The target is a ferredoxin from an unclassified Bacteroidota bacterium.

Target sequence: MVRIIFQRAKCIGCGSCVEVAPDRWKMNNLDGKSILIDAKGKKGFFTIELTDDEYQENKEAESICPMHIIRVEKY

Starting nanobody binder, numbered sequentially along the chain: QVKLEESGGGSVQAGGSLRLSCAASGHISSIYVMGWFRQVPGKEREGVARIDSVAGIRWYADSVRDRFTISQDNAKNTVYLQMNSLKLEDTAIYYCTLVQVLDARRHEFLEVWGQGTQVTVSS

Folding the sequences together gives this model.
Amino acid sequence: MVRIIFQRAKCIGCGSCVEVAPDRWKMNNLDGKSILIDAKGKKGFFTIELTDDEYQENKEAESICPMHIIRVEKY
Amino acid sequence: QVKLEESGGGSVQAGGSLRLSCAASGHISSIYVMGWFRQVPGKEREGVARIDSVAGIRWYADSVRDRFTISQDNAKNTVYLQMNSLKLEDTAIYYCTLVQVLDARRHEFLEVWGQGTQVTVSS
């Protein structure tokens, strides 16, 4: 199982995560920040739990994010 | 002391074109995003287009995607918004924005907004 944690309030909107993991990330038109697709949000943090199929793409998103606000964990 | 200087707004008939410019000056880091938001009075502002400083990744709102083009010059501190096939609904105040990384480890960024420039599209 894979957990993704995204601190959206600190996103600058560079689009790197969308470029490397377009099936899980998209841009929000209103605030210009990334959306972690289907994630549940609470107090600026967005979390989703997935099967291992998306691990590698989202691990790349974690590493390329210039703000270091994406965490991808196996559990 | 980051400053944004906007130019190029004005009035145009529907179907016409305008080109907005935004030049950033001051202490600008190597990692930033520049672009435009727009606001119609009484409504929430919305993103229009943006471009990042590193890879030049462009993003556009769906309502403008095939009509507007964002670009940057060789210095990468100036961005342009070419607005073609303008519609009445494009009438708004357009704000240049810059968001730059100050400290990636502390998740710190600086966000700067221009003064806004009016774009008016008439029939």

Every structure and every effect on binding here is computed by a predictive model, not measured.

## Variant 1: E108K

What happens to predicted binding with E108K, compared with the parent (the best design so far, initially the starting one)?

Result: It likely stays put, and the edit is not kept. Binder position 108, in CDR3, only grazes target M67 as either glutamate or lysine. Its charge seems to matter little at this fringe of the interface.

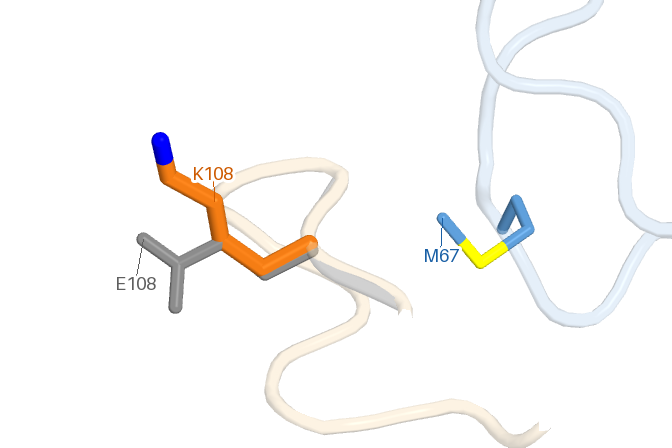
E108K beside target M67, with the old side chain gray, the new one orange and the target blue. Dashes in these pictures mark polar contacts in a single prediction; a bond that most other predictions lack is treated as absent in the text.

## Variant 2: I57E

Weaker or stronger in the model: the binder with I57E?

Result: Much weaker, so the parent stands. I57 in CDR2 rests against target E19, and the variant has no reliable pose. Glutamate gives up a nonpolar surface and brings one negative charge close to another, a plausible source of repulsion.

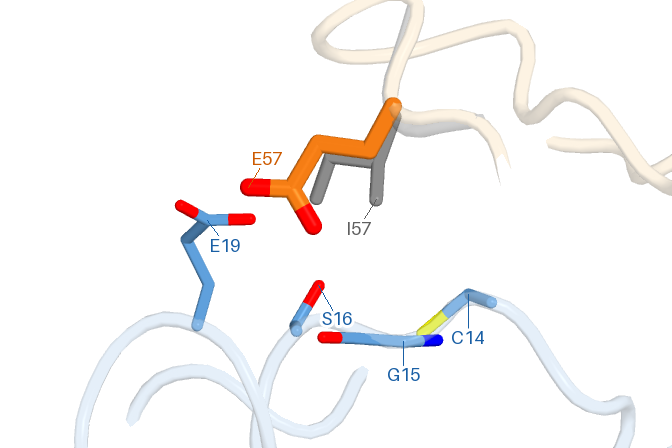
I57E overlaid on the parent's pose, with target C14, G15, S16 and E19.

## Variant 3: R50H

Claim: the R50H variant and the parent are predicted to bind about equally. True or false?

Result: False; the variant is predicted to bind worse and is dropped. R50 in CDR2 lies against target G13 and hydrogen-bonds to the backbone of G13 and C14. With histidine the docking becomes uncertain, perhaps because it lacks arginine's reach and multiple hydrogen-bond donors.

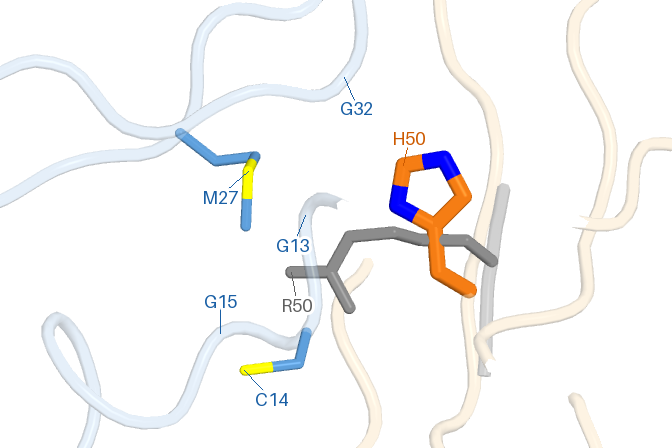
R50H with target G13, C14, G15, M27 and G32.

## Variant 4: R50A+W59F+R105T

Before ordering R50A+W59F+R105T, should you expect better or worse binding than the parent's?

Result: Far worse, with no dependable pose; none of the edits is kept. Alanine cannot make R50's hydrogen bonds, and phenylalanine shrinks the CDR2 ring that touches target M27 and N29. R105 in CDR3 has no stable contact to lose. Variant 3 makes R50A a suspect, though it is not isolated here.

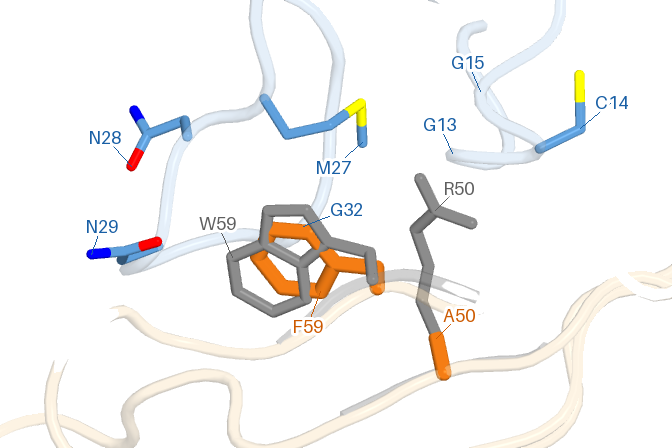
W59F and R50A overlaid on the parent's pose, near target G13, C14, M27 and N29.

## Variant 5: I31W+V99F+E108N

What happens to predicted binding in the I31W+V99F+E108N variant?

Result: It likely falls sharply, and the parent stays. I31 in CDR1 touches target P66, V99 in CDR3 touches target I12, and E108 is peripheral. No trustworthy pose emerges. Two large rings replacing compact side chains may crowd the interface, but the effects cannot be separated.

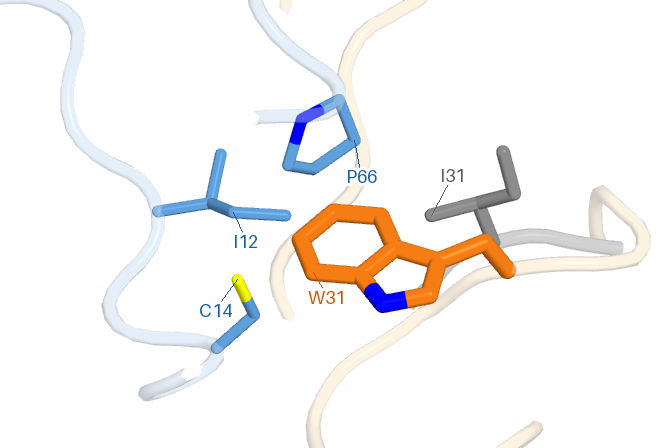
I31W overlaid on the parent's pose, with target I12, C14 and P66.

## Variant 6: I31L+V33Y+H107Y

Is the binder with I31L+V33Y+H107Y predicted to be weaker or stronger?

Result: Much weaker, and it is set aside. The parent's I31 meets target P66, and V33 in CDR1 sits on target I12 and C14. H107 in CDR3 contacts target K10, H68 and I69 and hydrogen-bonds to the M67 backbone. The variant cannot be placed with confidence; either tyrosine might be too large.

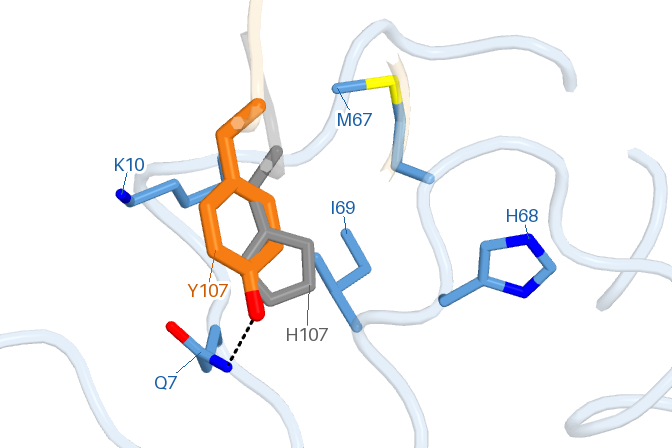
H107Y with target Q7, K10, M67, H68 and I69.

## Variant 7: A104H+H107Y+E108L

True or false: A104H+H107Y+E108L leaves predicted binding about equal to the parent's?

Result: False; it is worse, and the parent remains. All three edits lie in CDR3, where A104 brushes target P66, M67 and H68, and E108 brushes M67. The new pose is uncertain. Losing H107's fit and hydrogen bond could contribute, but so could the added bulk at 104.

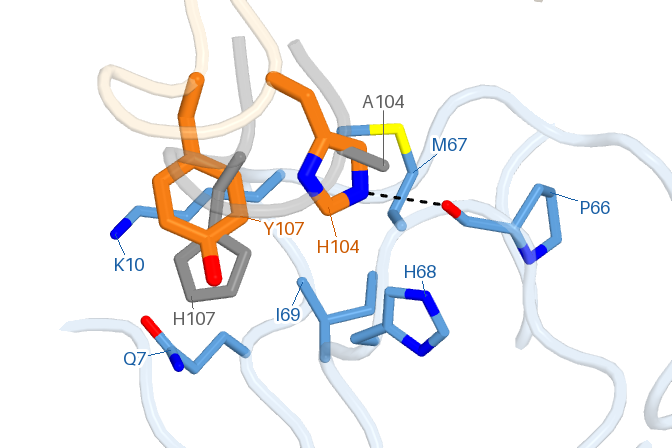
H107Y and A104H near target K10, P66, M67, H68 and I69.

## Variant 8: V101L+H107M+F109E

You are considering V101L+H107M+F109E. Is it expected to bind better or worse than the parent?

Result: Far worse, so it is discarded. The parent's V101, H107 and F109, all in CDR3, surround target M67, and F109 also covers target K10 and I12. No reliable pose remains. Putting a charge against this largely nonpolar patch is a plausible cost, although the other edits may share the blame.

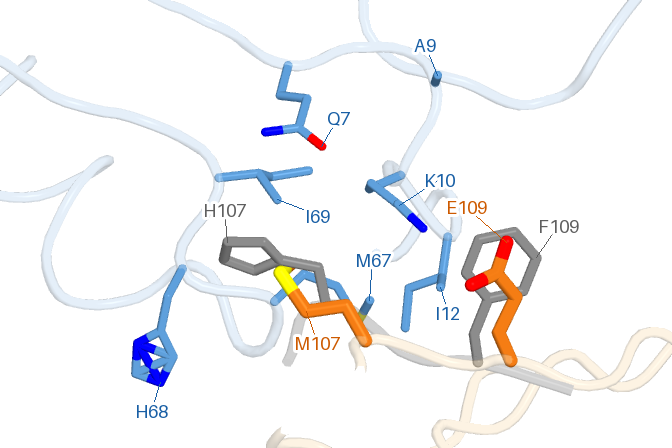
H107M and F109E near target K10, I12, M67, H68 and I69.

## Variant 9: I31V+R105K+F109W

What does I31V+R105K+F109W do to predicted binding?

Result: It likely drops steeply, and nothing is carried forward. Each edit preserves chemical class, yet the docking becomes unreliable. Valine may fall short of target P66, or tryptophan may overfill F109's place against target K10, I12 and M67. Position 105 has no steady contact in the parent.

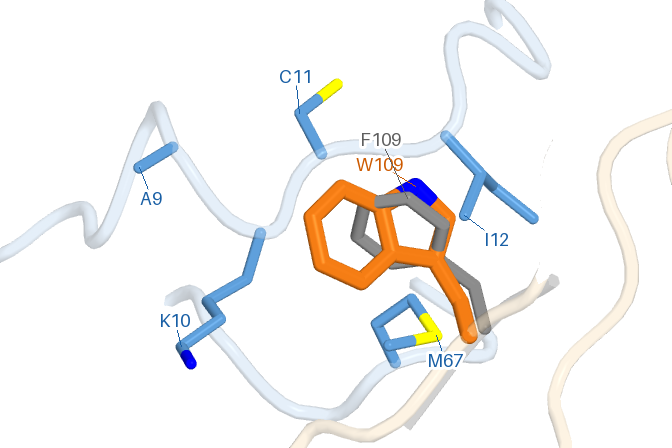
F109W with target A9, K10, C11, I12 and M67.

## Variant 10: W59I

Weaker or stronger, as predicted: the binder with W59I?

Result: Much stronger, and this becomes the parent. W59 touches target M27 and N29, whereas isoleucine touches only M27. Lost contact does not itself explain a gain. A compact aliphatic group suits methionine, and removing the broad ring may let CDR2 settle more comfortably.

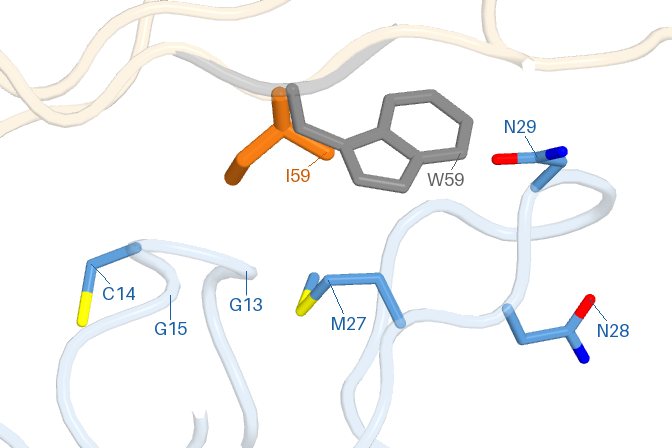
W59I near target G13, C14, M27 and N29.

## Variant 11: D52F+L102I+H107P

Claim: the D52F+L102I+H107P variant and the parent bind about equally in the model. True or false?

Result: False; the variant is predicted to bind better, and all three edits are kept. In CDR2, phenylalanine replaces a charged group against target C14, a reasonable match for a nonpolar neighbor. P107 gives up histidine's contacts with target H68 and I69 and its bond to M67, instead resting on K10 and M67 and making a backbone hydrogen bond to K10. Proline may also stiffen CDR3. Position 102 has no steady contact either way, and binder I31 loses target P66. No single edit can be credited.

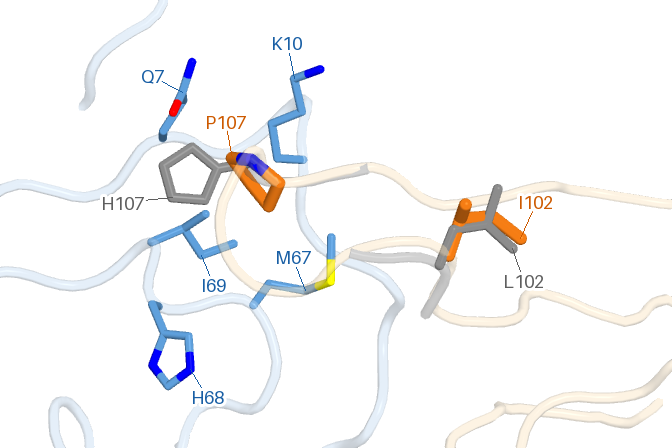
H107P and L102I, with target Q7, K10, M67, H68 and I69.

## Variant 12: Y32S+F52S+A104P

Suppose you order Y32S+F52S+A104P. Should you expect better or worse binding than the parent's?

Result: Far worse; the parent is retained. S52 still touches target C14 and adds a hydrogen bond to its backbone, while binder I31 regains target P66. However, P104 now grazes only target H68, binder P107 loses its bond to K10, and both P107 and F109 leave target M67. Position 32 in CDR1 makes no steady contact. The new bond apparently cannot offset a smaller side chain at 52 and a loosened CDR3.

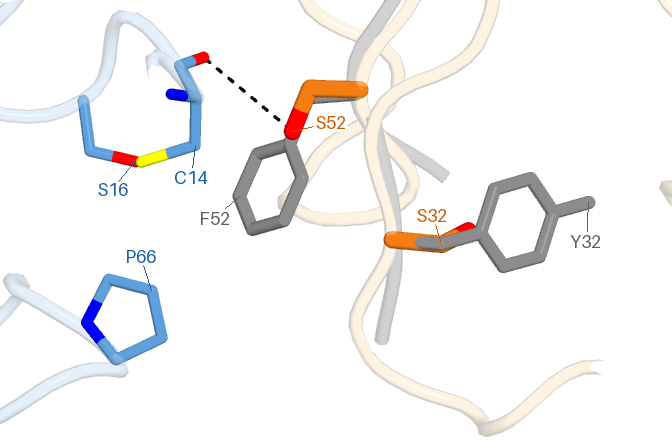
F52S and Y32S, with target C14, S16 and P66.

## Variant 13: A55N+R58T+L110E

What happens to predicted binding in the A55N+R58T+L110E variant?

Result: It likely goes up, making this the new parent. N55 in CDR2 gains a faint contact with target S16, while positions 58 in CDR2 and 110 in CDR3 have no stable target contact before or after. The contacts do not explain the gain; loop shape or the more negative overall charge might.

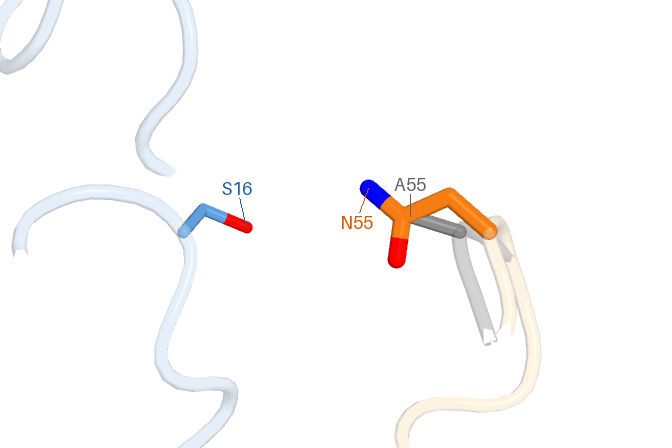
A55N beside target S16.

## Variant 14: P107R

Weaker or stronger in the model: the binder with P107R?

Result: Neither, so proline stays. Arginine gives up the backbone bond to target K10 and the contact with M67. In exchange it hydrogen-bonds to target Q7 and the H68 backbone and lies along K10 and I69. Framework G47 also picks up a backbone bond to target N29. The two arrangements seem to balance out.

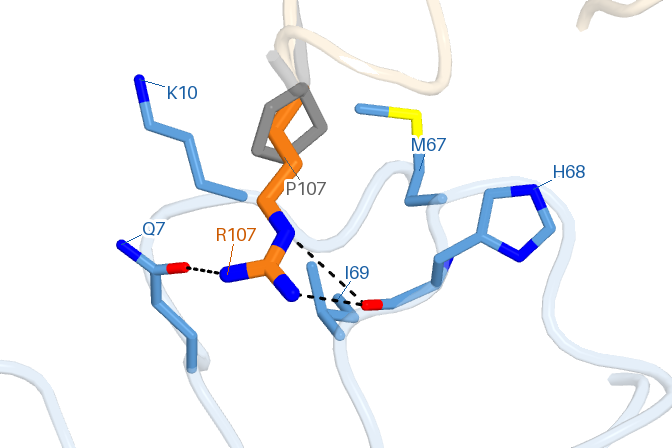
P107R with target Q7, K10, M67, H68 and I69.

## Variant 15: R50G

True or false: the R50G variant and the parent are predicted to bind about equally?

Result: False; the variant is far worse, and arginine stays. In this parent, R50 hydrogen-bonds to target N29 and the G32 backbone. Glycine has no side chain to do so, and no convincing pose is found. Together with R50H, this suggests that the site needs a long hydrogen-bond donor, even though its partners have shifted.

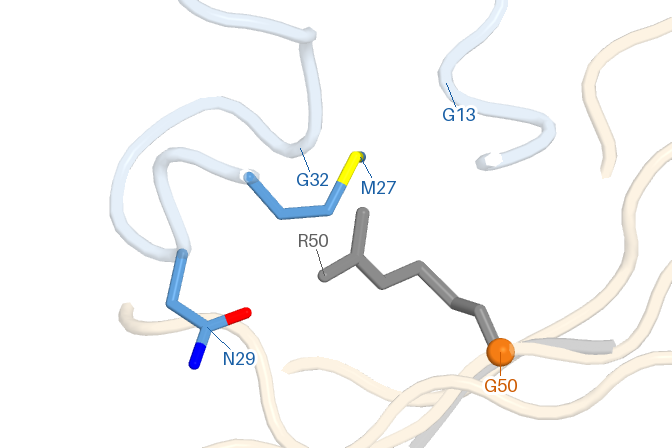
R50G overlaid on the parent's pose, with target G13, M27, N29 and G32.

## Variant 16: F52I+P107F+F109L

If you are deciding whether to order F52I+P107F+F109L, is it predicted to bind better or worse than the parent?

Result: Far worse, and it is passed over. The parent's F52 covers target C14 and P66, while P107 and F109 share target K10 and M67, with F109 also reaching I12. The variant's placement is uncertain. All three replacements are hydrophobic, so shape probably matters beyond nonpolar character.

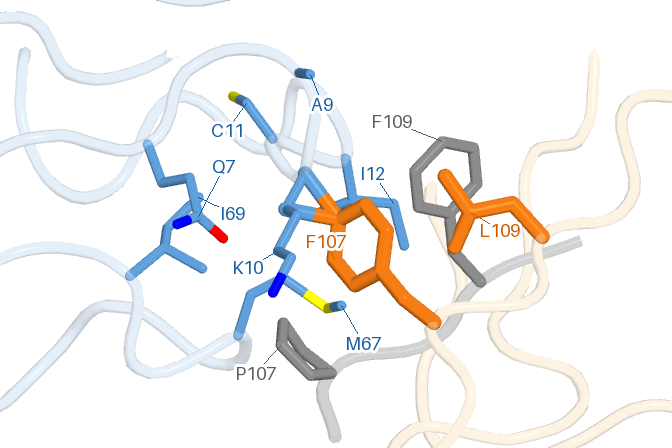
F109L and P107F near target K10, I12, M67 and I69.

## Variant 17: F52I+I59V+P107L

What happens to predicted binding with F52I+I59V+P107L?

Result: It likely goes down a long way, leaving the parent in place. I52 keeps target C14 but loses P66, V59 keeps target M27, and L107 touches target K10 and M67 without the backbone bond. Binder A104 gains target M67, but R50 loses its bond to target N29, I57 leaves target G15, and F109 leaves M67. The loosening spans both loops and cannot be pinned on one edit.

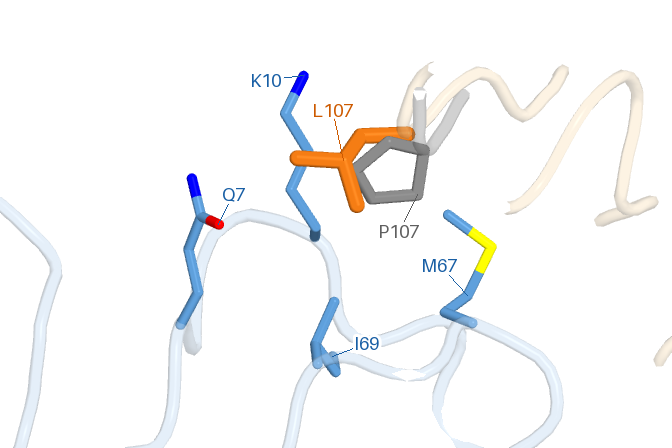
P107L with target Q7, K10, M67 and I69.

## Variant 18: I57Y

Is the binder with I57Y expected to be weaker or stronger?

Result: Much weaker, so isoleucine stays. I57 now nestles against target G15, S16 and E19. Tyrosine retains G15 and E19 but loses S16, while binder P107 gains target I69. So modest a change hardly explains the drop. Since glutamate also fares poorly, the site may prefer a compact, nonpolar side chain.

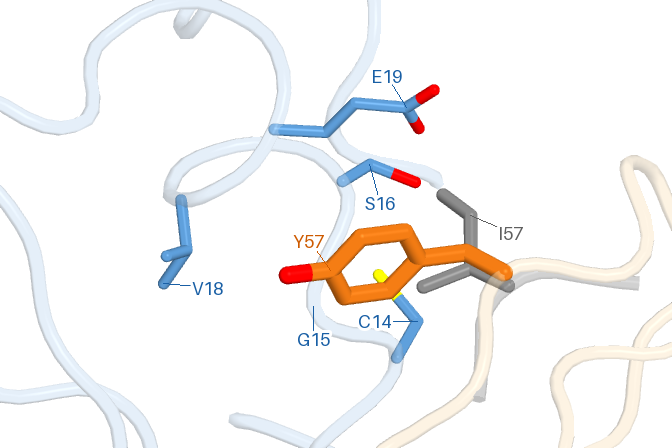
I57Y with target C14, G15, S16, V18 and E19.

## Variant 19: V33A+N55V+E108L

Claim: V33A+N55V+E108L leaves predicted binding about unchanged. True or false?

Result: False; it is far worse, with no reliable pose, and the edits are dropped. Alanine trims the valine that sits on target I12 and C14, possibly leaving a gap. N55 and E108 only skim target S16 and M67, respectively, but their edits may contribute.

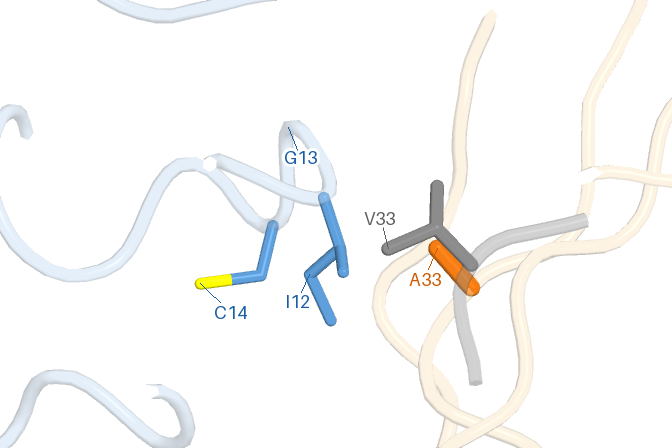
V33A overlaid on the parent's pose, with target I12, G13 and C14.

## What the predictions favor

The best design is variant 13, carrying D52F+A55N+R58T+W59I+L102I+H107P+L110E. It is predicted to bind far better than the starting design, with a confidently modelled interface.

Final sequence: QVKLEESGGGSVQAGGSLRLSCAASGHISSIYVMGWFRQVPGKEREGVARIFSVNGITIYADSVRDRFTISQDNAKNTVYLQMNSLKLEDTAIYYCTLVQVIDARRPEFEEVWGQGTQVTVSS

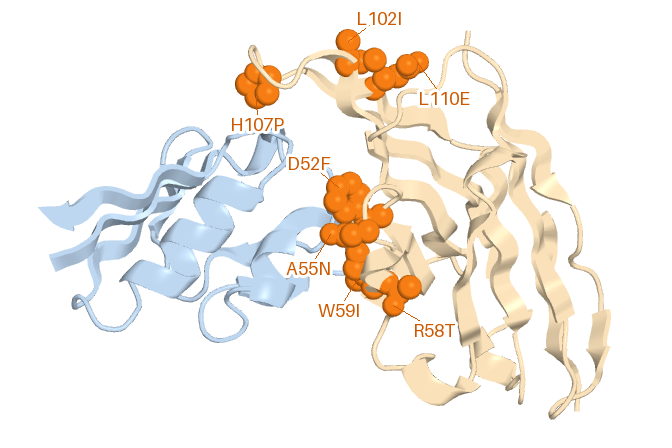
The final complex, with the target pale blue, the binder pale orange and side chains that differ from the start as orange spheres.

The predictions favor closely fitted nonpolar side chains over the target's loop residues I12, C14, P66 and M67. Binder V33 and V99 meet I12, V101 meets M67, F52 spans C14 and P66, and F109 lies across K10, I12 and M67. Proline and arginine serve about equally at binder position 107, beside target K10. Support for V33, F52, V99, V101 and F109 comes from contacts and combined edits, so their individual requirements are less certain.

Single edits give firmer guidance in CDR2. They favor arginine at 50 for hydrogen bonds, isoleucine at 57 against target G15, S16 and E19, and isoleucine over tryptophan at 59 against target M27. The framework contributes too, with F37 on target D31 and G32 and a backbone bond from G47 to target N29.

The predictions argue against shortening R50 or putting an acid or a large ring at 57. More tentatively, they discourage resizing V33 or replacing either phenylalanine at 52 and 109, even with another hydrophobic residue.